Supplementary note: sequential mutation of a nanobody modelled against a Sulfitobacter phosphorelay protein

The target was a phosphorelay protein from the bacterium Sulfitobacter, and the sequence used may be one domain of it. Proteins of this class pass phosphoryl groups between signalling partners.

Target sequence: MTQLNAKELPDLAKVRGDFFGTLRTSSEQIARHALLAWDGDNVEGINVNLKAAQDTLHRIVGAANRVGLHQLGHTARQCEQAIIGHLSGPDIDLAICPGELIVELDMFVQASNDILQHDA

The binder was a nanobody of 125 residues, numbered sequentially along the chain.

Starting binder sequence: QVQLQESGGGLVQAGGSLRLSCAASGRTSSIYVAGWFRQAPGKEREFVATILWSSGVTYYTDSVKGRFTISRDNAKNTVYLQMNSLKPDDTAVYYCAADDRFRGKFKKAEEWEYWGQGTQVTVSS

A model of the two together, with the target as the first chain:
């Protein structure tokens, strides 16, 4: 039998509402980090920003899944894994911000904005 | 591949407004980023504003912040630059640019692949 009851439904709604506030802030942070990485002049500037975006995405994966936004959580995980792949790669690749990562981050921000406009 | 056509330039008095349009045609589904640059006589082409196509996130050079707004209409494949509170220093040929990838630095004109022909904006005192 399910362990859920009527009192737990209000708790889920509050968690979901809190998530939307967090998503708004997080998507803005990810967008800023994507632009700063894309405009980065050196290995450190590029990859500090990609790491910050990765950390933000990591937090979104779990939070989105807890509120039933599984597609958003999946998209966040894909972006996170792509960044991990870049940051774990050879030193020569670290000197360039991969355009493919910026595309994926931009699409995640679009998906987040769509949710915030229609489902929040 | 991608063709860009600007319109909306002209002569305007200081303090006035203009809206530039940039219509994209061809393989527009490959556009990931669009922007505006400008070139005043005797100067190099300088960055004005950029917009990310999917998210709509924008970035502006400091001298135009609060006065210029870049936007896009994905259904019309068109990018706009709304220019308010125009100053004589804004006088330039304005170029629309687009790219099918995020390469180099977005503030450097040489990093952008597709360009329009330019539209003249003249701001009189």
């Amino acid at each position: 039998m399910t362990q859920l009851n009527a009192k737990e439904l209000p708790d889920l709604a509050k968690v979901r509402g809190d998530f939307f506030g967090t998503l708004r802030t997080s998507s803005e942070q990810i967008a800023r980090h994507a632009l700063l990485a894309w405009d980065g002049d050196n290995v450190e500037g590029i990859n500090v920003n990609l790491k910050a975006a990765q950390d933000t995405l990591h937090r979104i994966v779990g939070a989105a899944n807890r509120v039933g936004l599984h597609q958003l959580g999946h998209t966040a995980r894909q972006c996170e894994q792509a960044i991990i792949g870049h940051l774990s790669g050879p030193d020569i690749d670290l000197a360039i911000c991969p355009g493919e990562l910026i595309v994926e981050l931009d699409m995640f921000v679009q998906a987040s904005n769509d949710i915030l406009q229609h489902d929040a | 591949q991608v063709q860009l056509q600007e319109s909306g330039g002209g002569l305007v008095q200081a303090g006035g407004s203009l809206r530039l349009s940039c219509a994209a045609s061809g393989r527009t589904s490959s556009i990931y980023v669009a922007g505006w640059f400008r070139q005043a006589p005797g100067k190099e082409r300088e960055f004005v504003a950029t917009i990310l196509w999917s998210s709509g996130v924008t970035y502006y050079t400091d001298s135009v912040k609060g006065r210029f707004t870049i936007s896009r209409d994905n259904a019309k494949n068109t990018v706009y630059l709304q220019m308010n509170s125009l100053k004589p220093d804004d006088t330039a040929v304005y170029y629309c640019a687009a790219d099918d990838r995020f390469r180099g630095k977005f503030k450097k004109a040489e990093e952008w692949e597709y360009w329009g022909q330019g539209t003249q904006v003249t701001v009189s005192s």

The modelled site lay mainly on target helices. It combined nonpolar residues (A31, L35, W38, I102, V103, V109) with polar or acidic ones (D39, D106, Q110), and the loop residue G40 lay beside W38 and D39. In the starting model, binder CDR2 covered L35 and the D106 to Q110 stretch, while CDR3 lay over W38 and D39. Each candidate carried one or more mutations and was compared with the parent, the best design so far. All structures and outcomes here were computed by a prediction model, and none has been tested by experiment.

The first candidate carried L52N. In the parent, L52 of CDR2 packed against target L35 and D106. The calculation strongly disfavored the change, and the parent was kept. No reliable placement emerged for N52, so its contacts are unknown. A likely reason is that a polar amide replaced a nonpolar side chain beside L35.

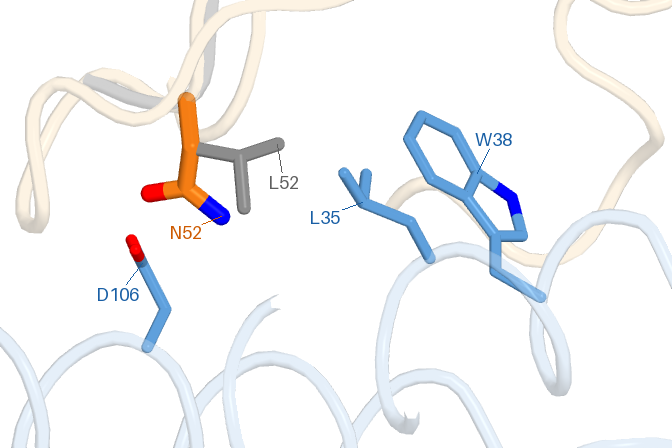
Close-up of L52N laid onto the earlier design's pose, with the old side chain gray, the new one orange and target residues L35, W38 and D106 blue. Only one of the repeated predictions is pictured each time, with dashes for its possible hydrogen bonds; the description keeps to bonds found in a majority of the models.

The next candidate carried S54V, also in CDR2. The backbone of S54 hydrogen-bonded to target D106, and the residue packed on Q110. Predicted affinity rose, and V54 entered the parent. The backbone bond and the Q110 contact remained, and V54 also touched M107. The added nonpolar contact probably contributed.

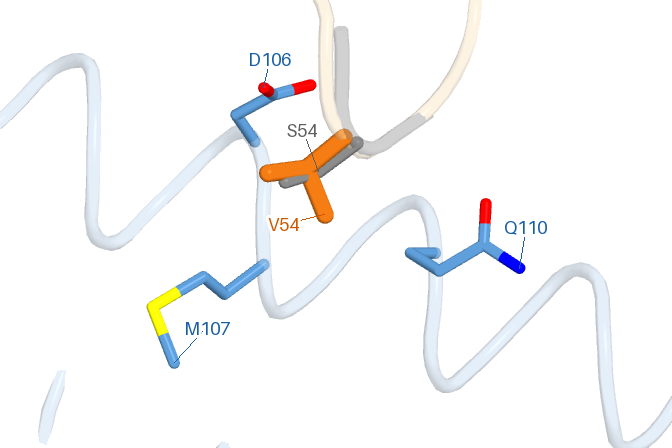
Close-up of S54V with target residues D106, M107 and Q110.

F102E and K107R, both in CDR3, were then combined. F102 packed among target W38, G99, I102 and V103, while K107 formed a salt bridge with D39. The modelled interface deteriorated severely, and neither mutation was kept. Neither new residue was placed reliably. A negative charge at 102 probably suited this largely nonpolar patch poorly, although the pair does not isolate its effect.

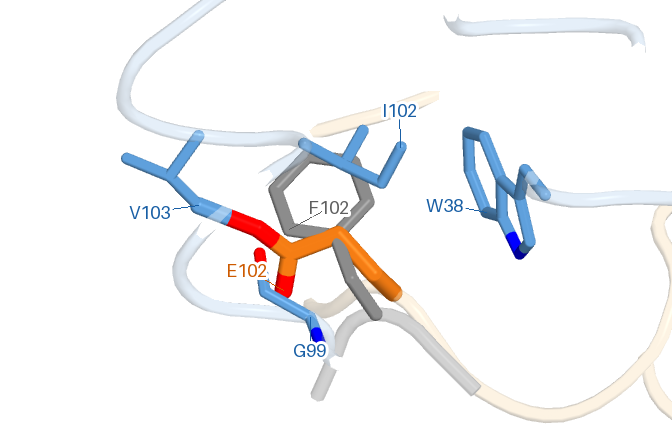
Close-up of F102E with target residues W38, G99, I102 and V103.

Another candidate joined Y32K in CDR1 to K105R and F106P in CDR3. Y32 packed on target V103. The side chain of K105 hydrogen-bonded to the backbone of G40 and formed a salt bridge with D41. F106 packed on L35, W38 and D39, and its backbone hydrogen-bonded to D39. The calculation favored the trio by a large margin, and all three mutations were carried forward. K32 came only loosely near D106, R105 packed along D39, G40 and D41, and P106 kept W38 and D39. Elsewhere, binder T50 gained contact with W38, and Y59 gained packing and a hydrogen bond at D39. Those gains may explain the improvement, but the credit cannot be divided among the three.

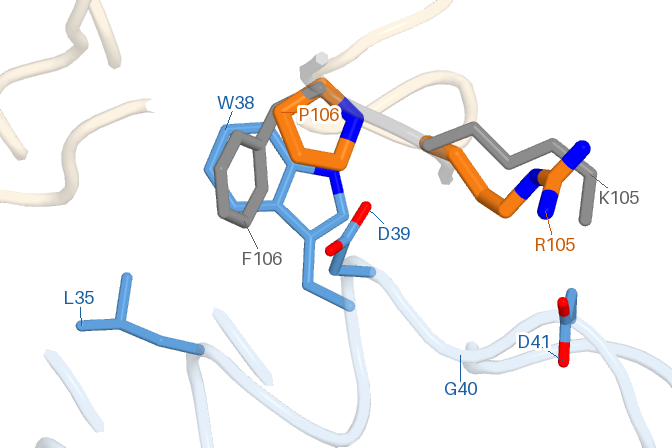
Close-up of K105R and F106P with target residues L35, W38, D39, G40 and D41.

F102I and G104W were tried together in CDR3. F102 still packed on target W38, G99, I102 and V103, and the backbone of G104 hydrogen-bonded to W38. Predicted affinity rose again, and both mutations joined the parent. I102 kept all four of its predecessor's contacts. W104 packed on I46, I96 and C97, and its side chain hydrogen-bonded to the backbone of G40. The backbones of R103 and R105 now bonded to W38, binder L52 reached target I102, and R105 no longer packed on D41. The large aromatic surface of W104 plausibly helped, though the two mutations were not separated.

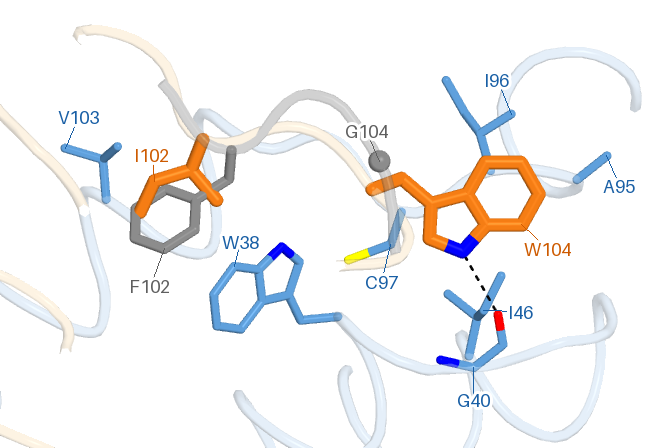
Close-up of F102I and G104W with target residues W38, G40, I46, A95, I96, C97 and V103.

R103F was tested alone. R103 contributed a backbone hydrogen bond to target W38. The mutation was disfavored, and R103 stayed. F103 retained the same backbone bond, so the contacts do not explain the loss.

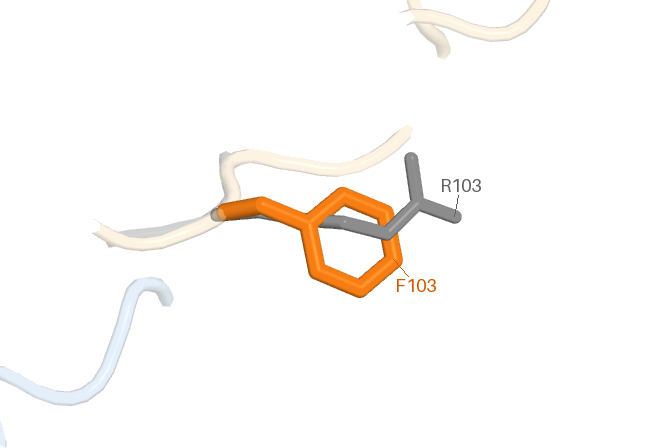
Close-up of R103F, where no target residue is close enough to be drawn.

The following candidate combined V57M and Y59F in CDR2 with R103S in CDR3. V57 packed on target A31 and L35; Y59 packed on L35 and D39 and hydrogen-bonded to D39; R103 bonded to W38 through its backbone. The combination was expected to hurt badly, and the parent did not change. M57 added a contact with D106, and S103 kept the backbone bond, but F59 lost its hydrogen bond and its contact with L35. Contacts made by V33, W104 and R105 also disappeared. Removal of the Y59 hydroxyl is one plausible contributor among three mutations.

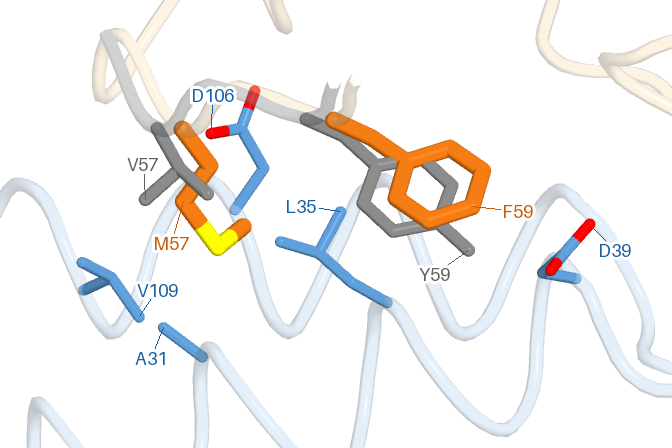
Close-up of V57M and Y59F with target residues A31, L35, D39, D106 and V109.

V54Y, T58W and R105I formed another combination. V54 held its backbone bond to target D106 and packed on Q110, T58 lay only near L35, and R105 paired with W38 backbone to backbone. The modelled interface worsened greatly, and the parent was retained. With no dependable placement for any of the three, the contacts cannot show which was responsible.

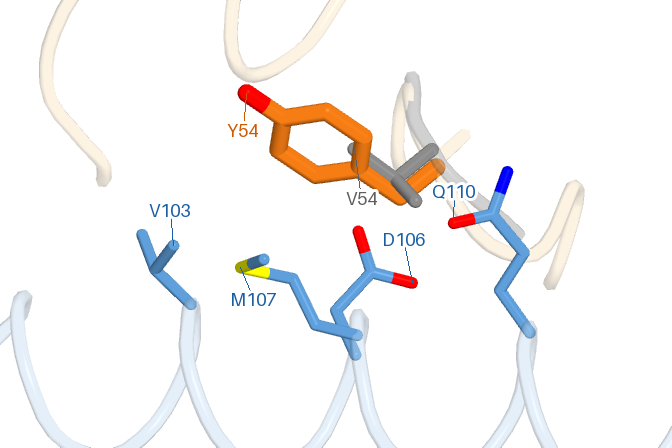
Close-up of V54Y with target residues V103, D106, M107 and Q110.

R105V examined position 105 alone, starting from the same backbone pairing with target W38. Predicted affinity fell sharply, and R105 was kept. V105 had no reliable placement. The loss of a positive charge near acidic D39 and D41 may matter, but this is tentative because the parent model showed no side-chain bond from R105.

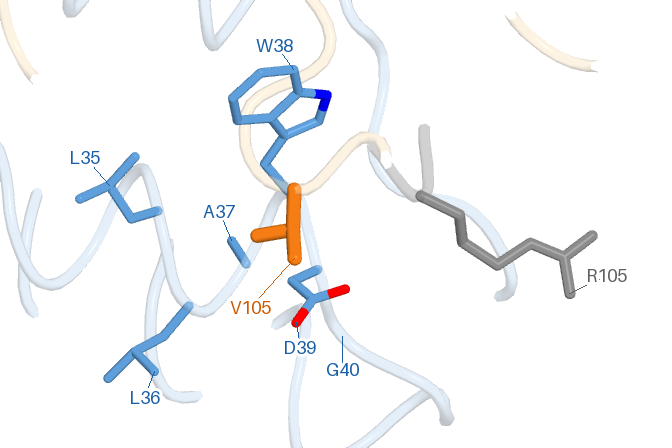
Close-up of R105V laid onto the earlier design's pose, with target residues L35, L36, A37, W38, D39 and G40.

K32R in CDR1 was paired with Y59W in CDR2. K32 packed on target V103, and Y59 packed on L35 and D39 while hydrogen-bonding to D39. The calculation disfavored the pair, and the parent stood. R32 lay loosely near D106 instead, while W59 touched L35 alone. The lost polar contact with D39 is a reasonable suspect, although K32R may also have contributed.

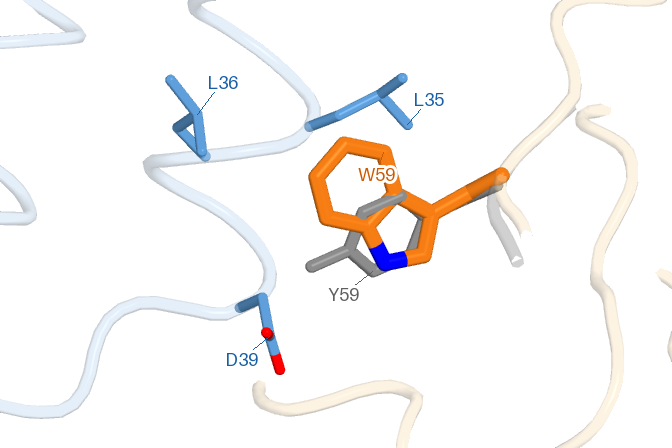
Close-up of Y59W with target residues L35, L36 and D39.

V54R was combined with K107N. V54 had its backbone bond to target D106 and its contact with Q110; K107 packed on D39 and formed a salt bridge with it. The pair was expected to hurt substantially, and neither mutation was adopted. R54 kept the backbone bond and packed on M107 and Q110, whereas N107 was only marginally near D39. Uncharged asparagine cannot replace the salt bridge, which may account for part of the loss.

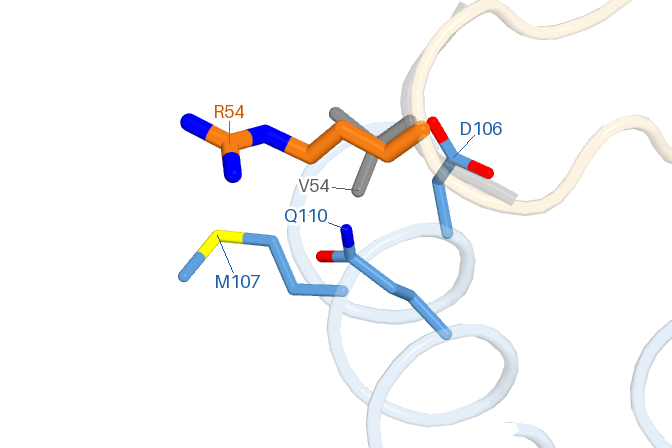
Close-up of V54R with target residues D106, M107 and Q110.

S55F and Y59Q were placed together in CDR2. S55 hydrogen-bonded to target D106 through both backbone and side chain and packed on D106, V109 and Q110; Y59 made its usual contacts with L35 and D39. Predicted affinity dropped steeply, and the parent was unchanged. Neither replacement was placed with confidence. The much greater size of phenylalanine may have been poorly tolerated at 55, but Y59Q clouds that reading.

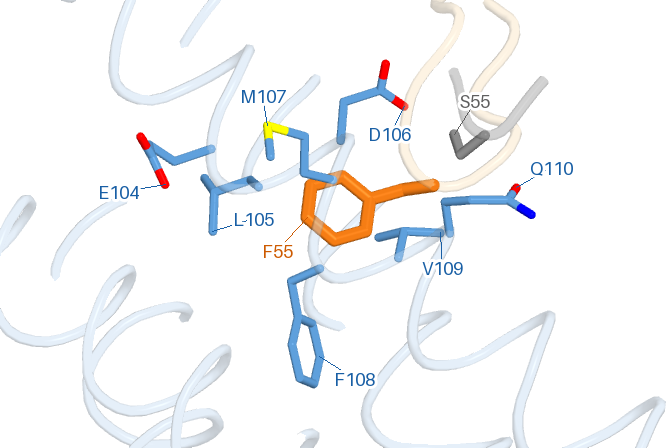
Close-up of S55F laid onto the earlier design's pose, with target residues E104, L105, D106, M107, F108, V109 and Q110.

S55L tested that position by itself, against the same S55 contacts with target D106, V109 and Q110. It was strongly disfavored, and S55 was retained. L55 could not be placed reliably. Leucine is larger than serine and has no hydroxyl to hydrogen-bond with D106, which probably explains the result.

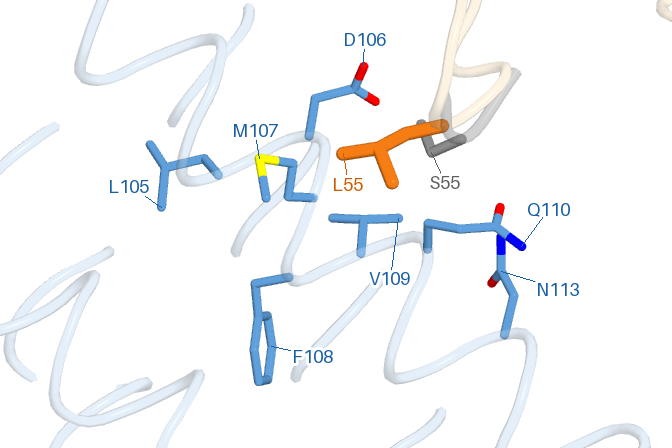
Close-up of S55L laid onto the earlier design's pose, with target residues L105, D106, M107, F108, V109, Q110 and N113.

L52M was joined to Y59F. L52 now packed on target W38, I102 and D106, and Y59 packed on L35 and D39 with a hydrogen bond to D39. The modelled interface deteriorated markedly, leaving the parent in place. M52 lost contact with I102, and F59 kept its packing but not its hydrogen bond. Either loss could have contributed.

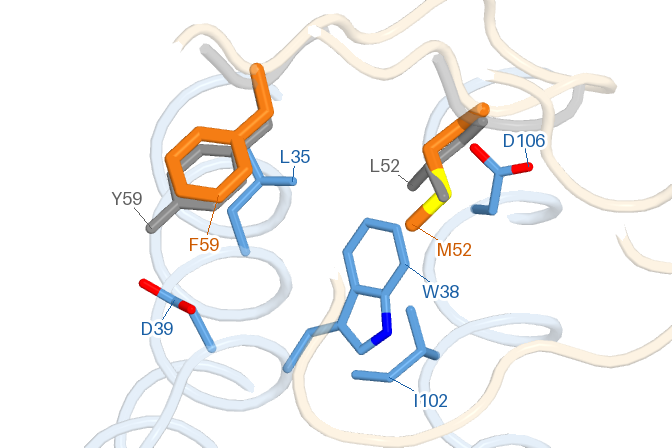
Close-up of L52M and Y59F with target residues L35, W38, D39, I102 and D106.

S55M was combined with P106F, which restored the starting residue at 106. S55 bonded to target D106 as before, and P106 packed on W38 and D39. The calculation rejected the pair by a wide margin, and neither mutation was kept. Neither new residue had a reliable placement. Methionine, like leucine, is bulkier than serine and lacks its hydroxyl, but the share due to P106F is unknown.

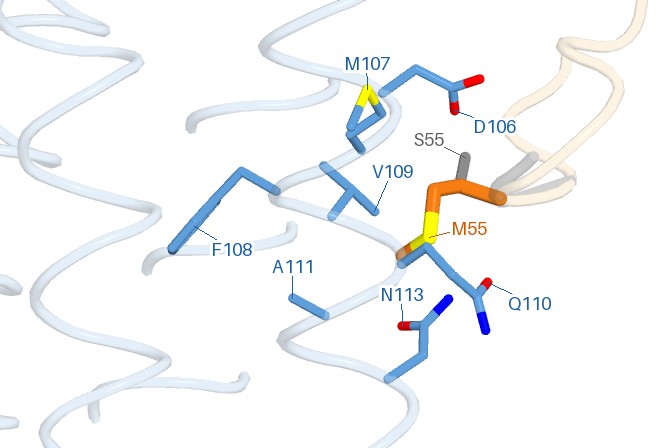
Close-up of S55M laid onto the earlier design's pose, with target residues D106, M107, F108, V109, Q110, A111 and N113.

S55K was tried with W104N. S55 held its bonds to target D106, while W104 packed on I46, I96 and C97 and bonded to the backbone of G40. Predicted affinity fell heavily, and the parent survived intact. Neither replacement was placed reliably. Asparagine offers far less nonpolar surface than tryptophan, a plausible cause that S55K prevents from being isolated.

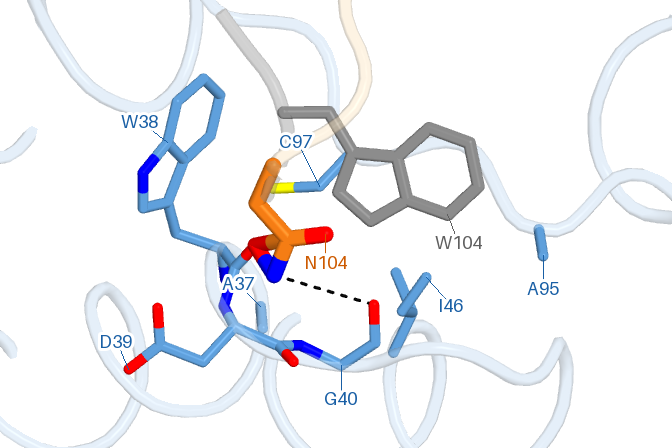
Close-up of W104N with target residues A37, W38, D39, G40, I46, A95 and C97.

The best design overall was therefore the parent carrying S54V, Y32K, K105R, F106P, F102I and G104W. The calculation favored it over the starting binder by a large margin.

Final binder sequence: QVQLQESGGGLVQAGGSLRLSCAASGRTSSIKVAGWFRQAPGKEREFVATILWVSGVTYYTDSVKGRFTISRDNAKNTVYLQMNSLKPDDTAVYYCAADDRIRWRPKKAEEWEYWGQGTQVTVSS

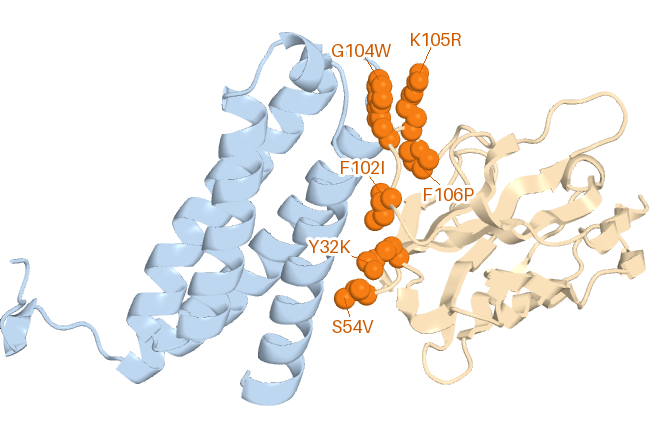
The whole final complex, with the target pale blue, the binder pale orange and the side chains that differ from the start shown as orange spheres.

For this target, the predictions favor a binder that covers the nonpolar surface around W38 while meeting D39 and D106 with polar or charged groups. At 52, leucine is preferred; asparagine alone was strongly disfavored, and methionine fared badly in a pair. At 54, valine improved on serine, whereas tyrosine and arginine appeared only in disfavored combinations. Position 55 calls for small, hydrogen-bonding serine beside D106: leucine alone was strongly disfavored, and phenylalanine, methionine and lysine fared no better in pairs. Tyrosine at 59 suits L35 and D39 together, since every combination replacing it lost predicted affinity. In CDR3, isoleucine at 102 and tryptophan at 104 supply nonpolar contact, although they arrived together. Arginine is preferred at 103 and, more strongly, at 105, for reasons the contacts leave unclear. Proline at 106 came in with a favored trio, and lysine at 107 pairs with D39. The main things to avoid are bulk at 55, a negative charge at 102 and loss of the positive charge at 107, with the last two less certain because they were tested only in combinations.